The target is a Pseudomonas protein of the toxin-antitoxin toxin family, or possibly one domain of it. The site is a set of strands bordered by loops and helices, where aromatic side chains lie among acidic and basic ones.

Target sequence: MDVLKRDRFDEACRRHPTCSNALKTCYRVLCALEPENYNDLGAALGNRLDLFKPRSEAGWVVIDIGGNKLRLIAGINYERQKLYVEHIYTHAEYDVADDWYARNSQGVKP

The starting binder is an antibody Fv: VH: QVQLLESGAVLARPGTSVKISCKASGFTNTDYYIHWVKQRPGQGLEWIGGNYLGNGKAMYDPKFQGRVTITADTSTSTVFMELSSLRSEDTAVYYCARNLFPDLDYWGQGTLVTVSS VL: DIQMTQSPSSLSASVGDRVTITCKASQDIDNLLSWYQQKPEKAPKSLIYYADILEDGVPSRFSGSGSGTDYTLTISSLQPEDFATYYCLQLYSPLLTFGGGTKVEIK

Computed backbone of the complex, before any changes:
């Protein structure tokens, strides 16, 4: 896939030097993959891949990097074969973001 | 051919309902939204709501909540918009558009709904 | 609800002019902004998505820029076919919001 906003990987490498090899490996793997859908991507990534539940219908995923140290939140367009890096968070940052997106994921307000 | 084809123009009376359709053809799956967008004569674009074809769930702008129902038939890849209690300000062109992250990449041709007494 | 303030509402320009249209979001929308062109009595057409990525087949004179709350569409050298109305759209919220539109007219 074409992995967009690569600078977010580069920033993550600078902020988390102990995860630099895992980040570079993740980037290379994602660039090399050509998944047709979420299930096909899951076959390649295994238990590192999950849906980003607040935006799962919009095609957002969570990818575990560095043995649960970092979490990549990304949107994927399988037709264009593009992955859009939204955030690379620590576990604590991810929990705050997950809460925020969950509260702001409703399309209808009472 | 990848396209969104909307149903034909409708002439309706105030207080009645209208149901228009948007058929998606040539797409390979159902993991996307179909949104409805209103444009009054000489006015801008206004989002009404949408339906995720993967599970048939709808979402709405609060301004239209209670008067609009957006449904999907996933077997035919067709999304419907029903607007009830029609008023003169509902006279508009109604577009459907496909949302596949991160944009609205395909648009229907528009359906003119005219509400007159 | 994310408000999109698009400016100007209209402008007059000549062929060859540089045209700049802005959209300001009421909160950070993380580059999830697209630009559409609409000609009279036609459906909108996608120009730019994800703030700065050109849709296939769109001329290179169109460009997008910005981040956070402030986004810009630029036409580097206006052509006769570019006289149209332009809209931004935020797709960060599940509740989609269009800008008010910018009508680009011939001077």
């Amino acid at each position: 896939m074409d992995v967009l906003k690569r600078d977010r990987f580069d920033e993550a490498c600078r902020r988390h030097p102990t995860c630099s090899n895992a980040l570079k490996t993740c980037y290379r793997v994602l660039c090399a993959l050509e998944p047709e859908n979420y299930n096909d991507l899951g076959a390649a990534l295994g238990n590192r891949l999950d849906l980003f539940k607040p935006r799962s219908e919009a095609g957002w995923v969570v990818i575990d990097i560095g043995g649960n140290k970092l979490r990549l939140i990304a949107g994927i367009n399988y037709e264009r074969q593009k992955l859009y890096v939204e955030h690379i968070y620590t576990h604590a940052e991810y929990d705050v973001a997950d809460d925020w997106y969950a509260r702001n994921s409703q399309g209808v307000k009472p | 051919q990848v396209q969104l084809l909307e149903s034909g123009a409708v002439l309706a009376r105030p207080g009645t309902s209208v149901k228009i359709s948007c058929k998606a053809s040539g797409f390979t799956n159902t993991d996307y939204y179909i949104h409805w967008v209103k444009q009054r004569p000489g006015q801008g674009l206004e989002w009404i709501g949408g339906n995720y074809l993967g599970n048939g769930k709808a979402m709405y702008d609060p301004k239209f909540q209670g008067r609009v129902t957006i449904t999907a038939d996933t077997s035919t890849s067709t999304v419907f918009m029903e607007l009830s209690s029609l008023r003169s300000e509902d006279t508009a062109v109604y577009y459907c558009a496909r949302n596949l992250f991160p944009d609205l990449d395909y648009w229907g041709q528009g359906t003119l709904v005219t509400v007159s007494s | 609800d994310i408000q999109m303030t698009q400016s100007p509402s209209s402008l007059s320009a000549s062929v060859g002019d540089r045209v700049t249209i802005t959209c300001k979001a009421s909160q950070d929308i993380d580059n999830l902004l697209s630009w559409y062109q609409q000609k009279p009595e036609k459906a909108p057409k996608s120009l730019i998505y994800y703030a700065d990525i050109l849709e296939d087949g769109v001329p290179s004179r169109f460009s997008g820029s910005g981040s956070g709350t402030d986004y810009t569409l630029t036409i580097s050298s206006l052509q006769p076919e570019d006289f149209a109305t332009y809209y931004c759209l935020q797709l960060y919220s599940p509740l989609l919001t269009f800008g008010g539109g910018t009508k680009v007219e011939i001077k």

Binder residues carry H: or L: for the heavy or light chain, and target residues have no prefix. Numbering is sequential along each chain. All structures and changes in binding are computed, and none is measured. Each round modifies the reference, the best design so far.

Round 1 tests H:Y33K/H:N55F. H:Y33 (CDR-H1) and H:N55 (CDR-H2) hydrogen-bond to the loop residue E57, against which the tyrosine also rests. In silico, affinity declines relative to the reference. Neither replacement holds a steady contact, despite the lysine's complementary charge. H:Y52 gains a hydrogen bond to the E57 backbone, while L:D30 loses its bond to H87. Giving up contacts for so little return may explain the decline.

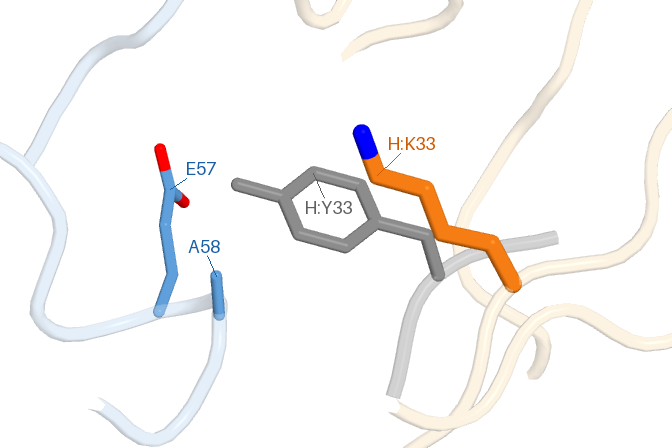
H:Y33K near E57 and A58, with the old side chain in gray, the new one in orange and target residues in blue. Throughout, dashed lines are the polar contacts of just the one model drawn; the discussion ignores those that don't recur across predictions.

Round 2 tests H:Y52K/H:R98K. H:Y52 (CDR-H2) lies against E57, and H:R98 (CDR-H3) forms a salt bridge with the loop residue E79. Predicted binding is greatly weakened. The variant cannot be placed reliably on the target. Lysine keeps arginine's charge but may lack the reach and geometry to engage E79, although this pair does not isolate that effect.

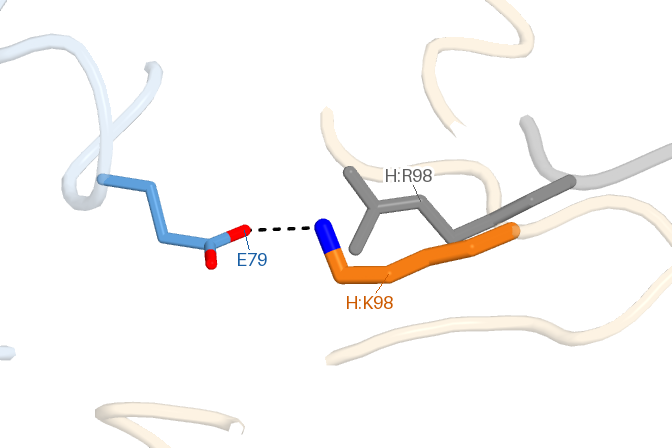
H:R98K beside E79.

Round 3 tests L:D30N/L:Y50R. L:D30 (CDR-L1) hydrogen-bonds to H87 but sits near the like-charged E86. L:Y50 (CDR-L2) contacts K5, Y84 and E86 and hydrogen-bonds to the last. The pair appears to hurt modelled binding badly. The binder shifts, with L:N30 bonding to Y101 and L:R50 forming a salt bridge with E86, while L:Y49 leaves R80 and L:Y92 loses its packing against Y101. The new bridge probably cannot replace the ring's broad contact with the strands.

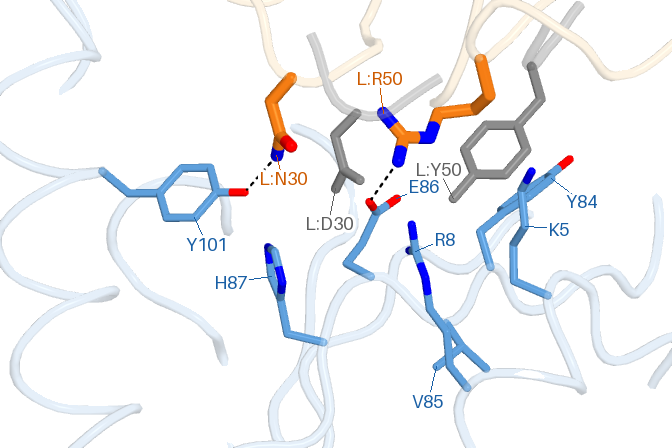
L:Y50R and L:D30N among K5, Y84, E86, H87 and Y101.

Round 4 tests H:M59L/H:P102M. H:M59 (CDR-H2) only grazes G107, whereas H:P102 (CDR-H3) rests on the strand residue Y84. With these substitutions, the binder is expected to bind far less tightly. No dependable pose emerges. Proline restricts the backbone, so its removal may loosen CDR-H3 over Y84.

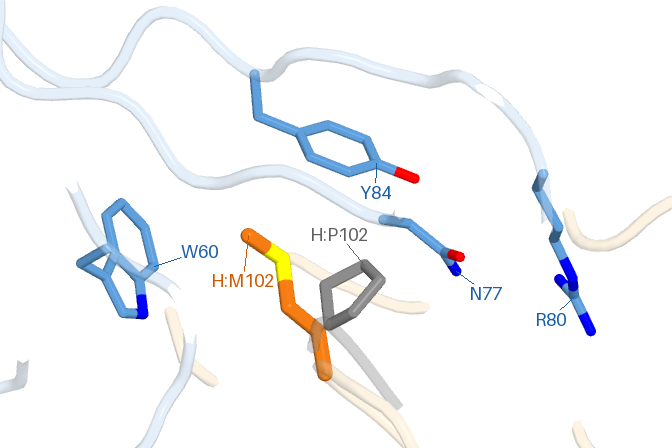
H:P102M near W60, N77, R80 and Y84.

Round 5 tests H:R98S/L:D52I/L:E55K. H:R98 forms a salt bridge with E79, and in CDR-L2, L:D52 pairs with K5 and L:E55 with R80. The combination is predicted to be highly unfavorable for binding. Its placement is uncertain, plausibly because charge complementarity is removed at each position and L:K55 would repel R80.

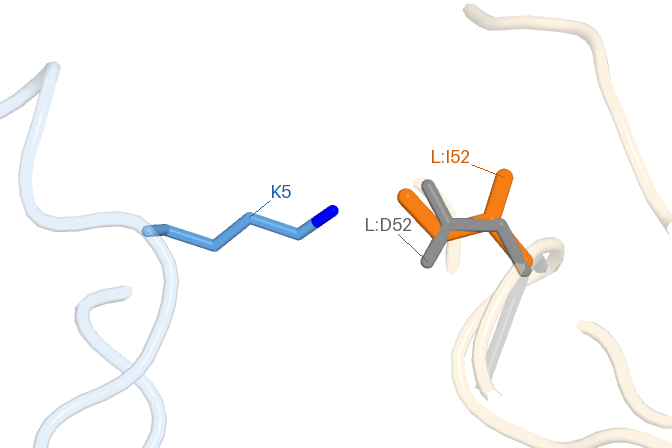
L:D52I beside K5, with the variant overlaid on the reference pose.

Round 6 tests H:L100I/H:D103I in CDR-H3. H:L100 packs against N77 and E79, and H:D103 forms a salt bridge with R80. The computed effect on binding is unfavorable. H:I100 retains N77, but H:I103 scarcely reaches R80, which also loses L:Y49. H:D105 takes up a bridge to R80, apparently without making up for a nonpolar side chain beside that charge.

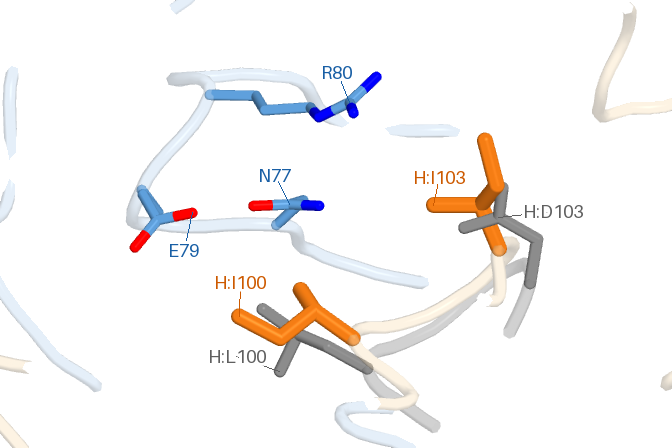
H:L100I and H:D103I near N77, E79 and R80.

Round 7 tests H:N55R/H:D103A/L:Y92S. H:N55 bonds to E57 and H:D103 pairs with R80. L:Y92 (CDR-L3) lies against the helical W100 and Y101, and its backbone hydrogen-bonds to R55. In silico, affinity falls steeply. No reliable complex is obtained. Losing an aromatic contact together with a salt bridge is a likely cause, but the individual effects are unresolved.

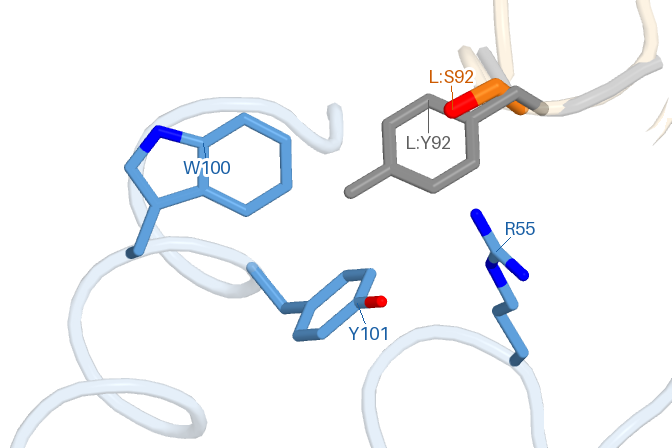
L:Y92S near R55, W100 and Y101.

Round 8 tests H:F101Q/L:E55D. H:F101 (CDR-H3) sits among A58, W60, G75 and Y84, with its backbone bonded to N77, and L:E55 pairs with R80. Predicted binding is weakened. H:Q101 packs only against G75 and bonds to the I76 backbone. L:D55 keeps its bridge, and new ones join H:D105 to R80 and L:D56 to K82. These additions apparently cannot offset a polar amide in a largely aromatic pocket.

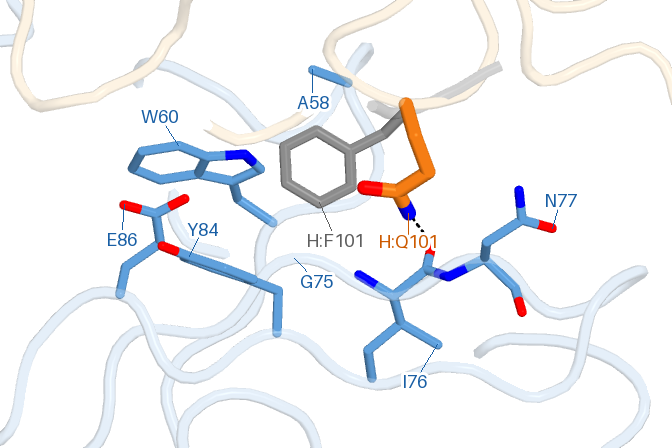
H:F101Q among A58, W60, G75, I76, N77 and Y84.

Round 9 tests H:L100A/L:D30N/L:P94G. H:L100 contacts N77 and E79, L:D30 bonds to H87 near E86, and L:P94 (CDR-L3) rests on the loop residues S105 and Q106. The set appears to help modelled binding and becomes the reference. L:N30 hydrogen-bonds to R8 and to the side chain and backbone of E86, and L:G94 makes a backbone-to-backbone bond with N104. L:L32 gains E86, and L:Y50 reaches L4 and the V85 backbone. H:A100 only brushes N77, and H:Y33 loses its bond to E57. Relieved repulsion at E86 and a freer CDR-L3 backbone may both contribute. Since L:D30N also appears in round 3, L:Y50R is the likelier source of that loss.

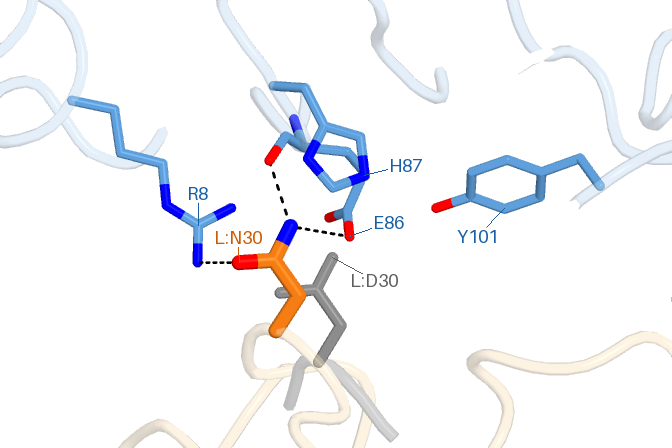
L:D30N near R8, E86, H87 and Y101.

Round 10 tests L:L32A/L:Y49F. L:L32 (CDR-L1) packs against W60 and E86, and the framework residue L:Y49 against R80 and Y84. The variant is expected to bind much less tightly. L:A32 has no steady contact, and L:F49 moves to L4 and K82 as the binder shifts. CDR-H1 finds new contacts, but H:P102 leaves Y84 and L:N30 leaves R8. Alanine may be too small to seat the light chain against W60, though the missing tyrosine hydroxyl could also matter.

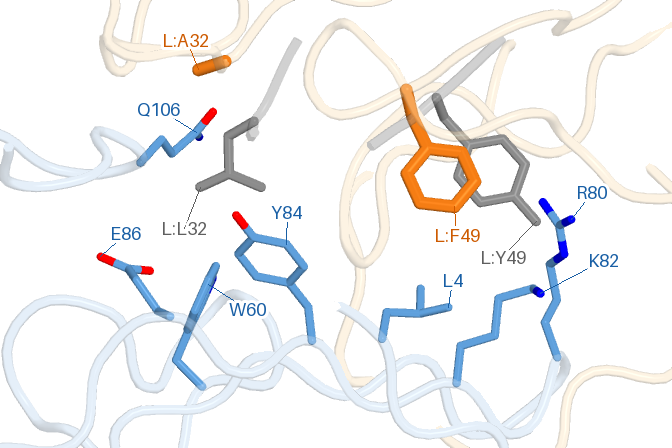
L:Y49F and L:L32A among L4, W60, R80, K82, Y84 and E86.

Round 11 tests H:Y33E/L:N30D. H:Y33 lies against E57, and L:N30 bonds to R8 and E86. The pair is predicted to be strongly unfavorable for binding. The variant has no trustworthy pose. Each substitution puts a carboxylate where a target glutamate is close, so repulsion is a reasonable explanation.

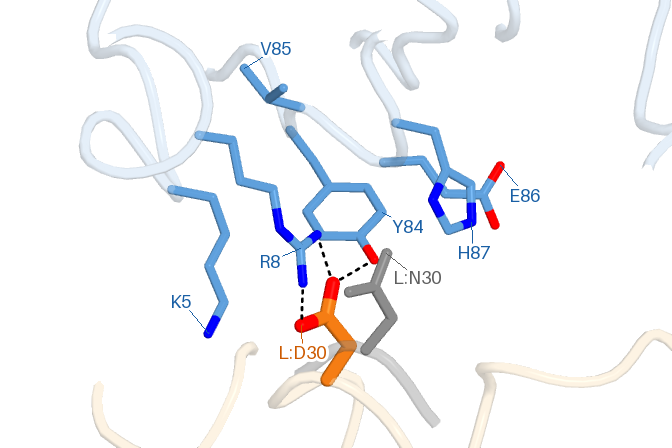
L:N30D near R8, E86 and H87.

Round 12 tests L:L32F/L:Y92F. L:L32 contacts W60 and E86. L:Y92 packs against W100 and Y101, hydrogen-bonds to Y101 and binds R55 through its backbone. The computed effect on binding is adverse. L:F32 adds Y84, while L:F92 keeps R55 and W100 but trades Y101 for E86. Hydrogen bonds from L:N30 to R8, L:Y50 to E86 and H:N55 to E57 disappear. The missing hydroxyl and the extra bulk may both disturb the polar contacts around E86.

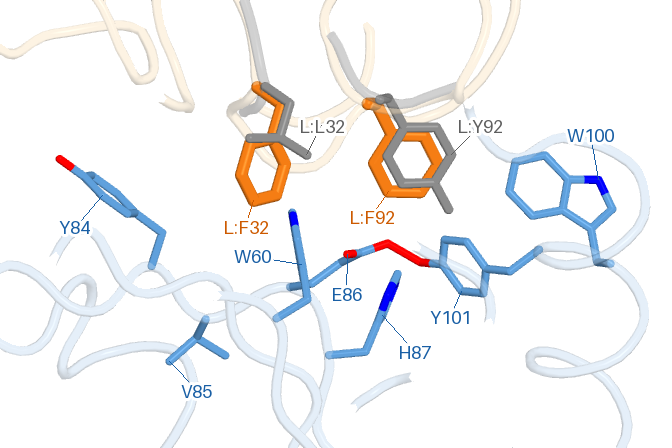
L:Y92F and L:L32F near W60, Y84, E86, W100 and Y101.

Round 13 tests L:N30S/L:G94E. L:N30 bonds to R8 and E86, and L:G94 to the N104 backbone. In silico, affinity is on par with the reference, which is retained. L:S30 reproduces the asparagine's hydrogen bonds, suggesting that either small, neutral, polar residue serves. L:E94 contacts R55 and S105 and bonds to S56, but gives up N104 and approaches the like-charged E57, so gains and losses may cancel.

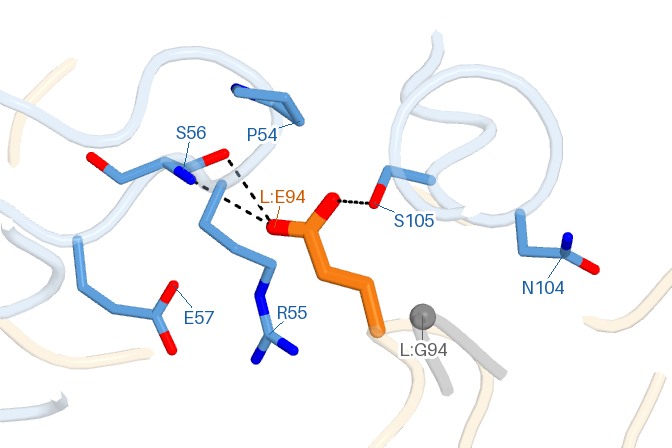
L:G94E near R55, S56, E57, N104 and S105.

Round 14 tests H:F101Y/H:D103E/L:L32I. H:F101 packs against W60, G75 and Y84, H:D103 pairs with R80, and L:L32 contacts W60 and E86. Predicted binding is weaker than that of the reference. All these contacts persist, and H:Y32 gains a bond to E79. The new H:Y101 hydroxyl bonds to E86, while L:Y50 loses its bond there. Competition for E86 is possible, but the contacts do not clearly explain the result.

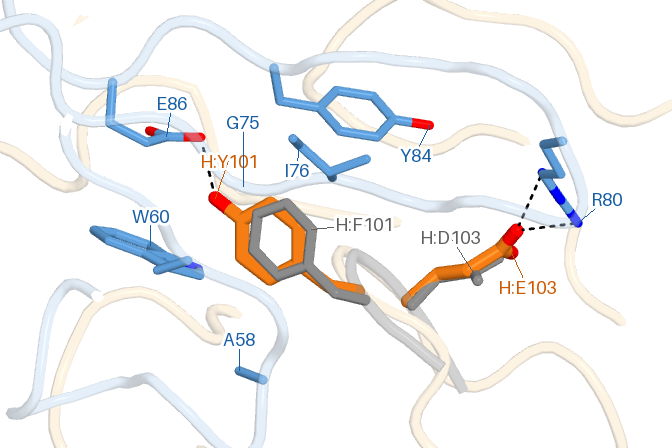
H:F101Y and H:D103E near W60, G75, R80, Y84 and E86.

Round 15 tests L:N31R/L:Y49W. L:N31 (CDR-L1) lightly touches K5 and R8, and L:Y49 lies against R80 and Y84. The pair appears to hurt modelled binding severely. No convincing placement is found. Arginine would bring positive charge to a basic patch, and tryptophan may be too large for the tyrosine's space.

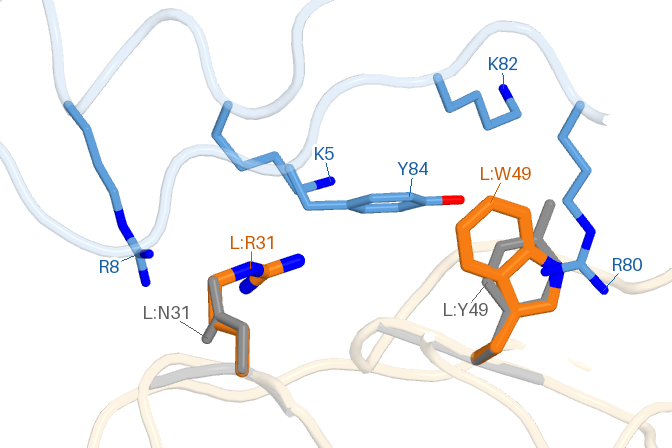
L:Y49W and L:N31R near K5, R8, R80 and Y84, with the variant overlaid on the reference pose.

Round 16 tests H:R98Y/L:Y49P/L:Y50L. H:R98 pairs with E79, and L:Y49 contacts R80 and Y84. L:Y50 covers L4, K5 and Y84 and bonds to R8, E86 and the V85 backbone. The binder is expected to bind far less tightly. Its pose is unresolved, probably because a salt bridge and the rings flanking Y84 are removed together. Proline may also distort the framework.

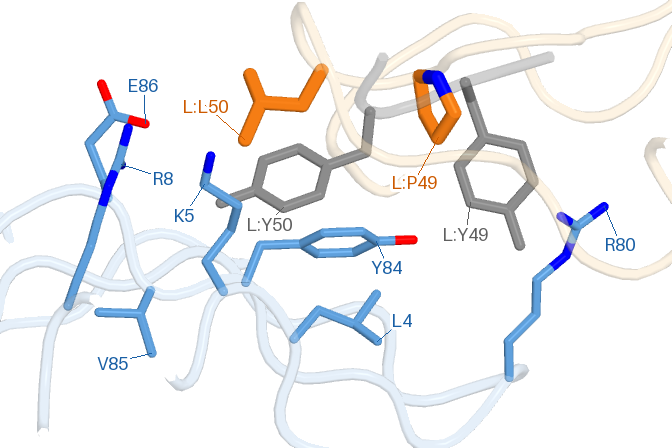
L:Y50L and L:Y49P among L4, K5, R8, R80, Y84 and E86.

Round 17 tests H:Y33L/L:L95T. H:Y33 rests against E57, and L:L95 (CDR-L3) has only marginal contact with N104. The pair is predicted to be neutral for binding, and the reference stands. H:L33 packs against Q106 instead, and L:T95 has no steady partner. Neither original side chain seems essential here.

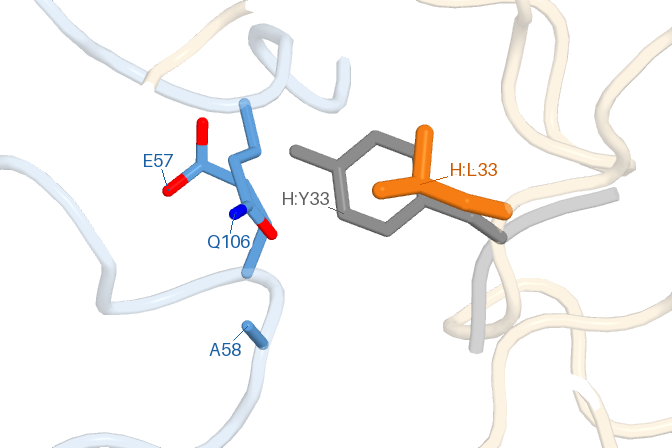
H:Y33L near E57, A58 and Q106.

Round 18 tests H:Y52K/L:S93G. H:Y52 lies against E57, and L:S93 (CDR-L3) skims R55, W100 and N104. The computed effect on binding is favorable, and the variant becomes the reference. H:K52 has no steady contact, and L:G93 remains peripheral. H:Y32 now packs against A58 and E79 and bonds to E79, while H:N55 releases E57. The substituted residues' own contacts do not explain the gain, which may be indirect. Tolerance of H:Y52K here points to H:R98K as the likelier problem in round 2.

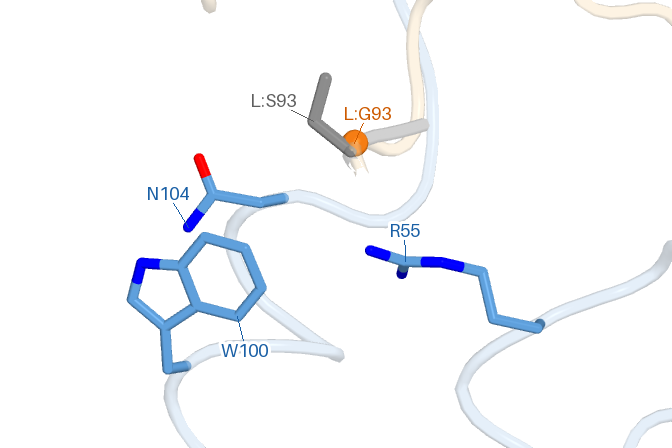
L:S93G near R55, W100 and N104.

The best design overall carries H:Y52K/H:L100A/L:D30N/L:S93G/L:P94G. It is predicted to bind far better than the starting Fv, with a confidently modelled interface.

Final sequence: VH: QVQLLESGAVLARPGTSVKISCKASGFTNTDYYIHWVKQRPGQGLEWIGGNKLGNGKAMYDPKFQGRVTITADTSTSTVFMELSSLRSEDTAVYYCARNAFPDLDYWGQGTLVTVSS VL: DIQMTQSPSSLSASVGDRVTITCKASQDINNLLSWYQQKPEKAPKSLIYYADILEDGVPSRFSGSGSGTDYTLTISSLQPEDFATYYCLQLYGGLLTFGGGTKVEIK

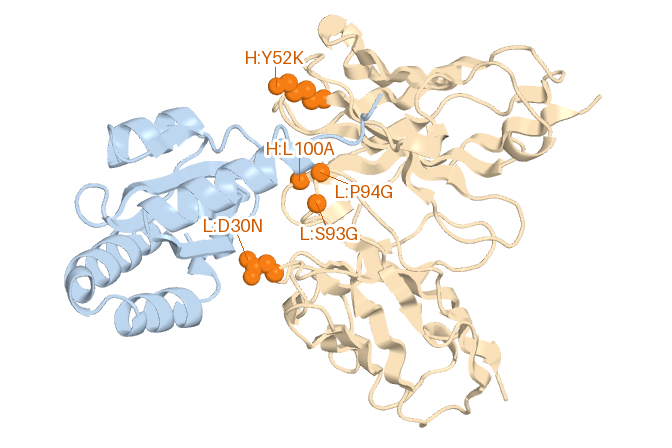
The final complex, with the target in pale blue, the binder in pale orange and side chains that differ from the start as orange spheres.

Because every round combines substitutions, preferences at single positions remain inferences. The predictions favor an aromatic and nonpolar core over W60 and Y84, made of H:F101, H:P102, L:L32, L:Y49 and L:Y50, with L:Y92 against W100 and Y101. Around it, they favor complementary charges: H:R98 for E79, H:D103 and L:E55 for R80, and L:D52 for K5. The junction of R8 and E86 suits a small, neutral hydrogen-bonding residue at L:30, either asparagine or serine. The best design also has alanine at H:100 and glycines at L:93 and L:94, while H:33, H:52, L:94 and L:95 tolerate change.

The predictions disfavor acidic side chains facing E57 or E86, basic ones facing K5, R8 or R80, and removal of the salt bridges. They also disfavor resizing the core residues or adding or removing their hydroxyls, even when the change looks conservative or creates a new contact.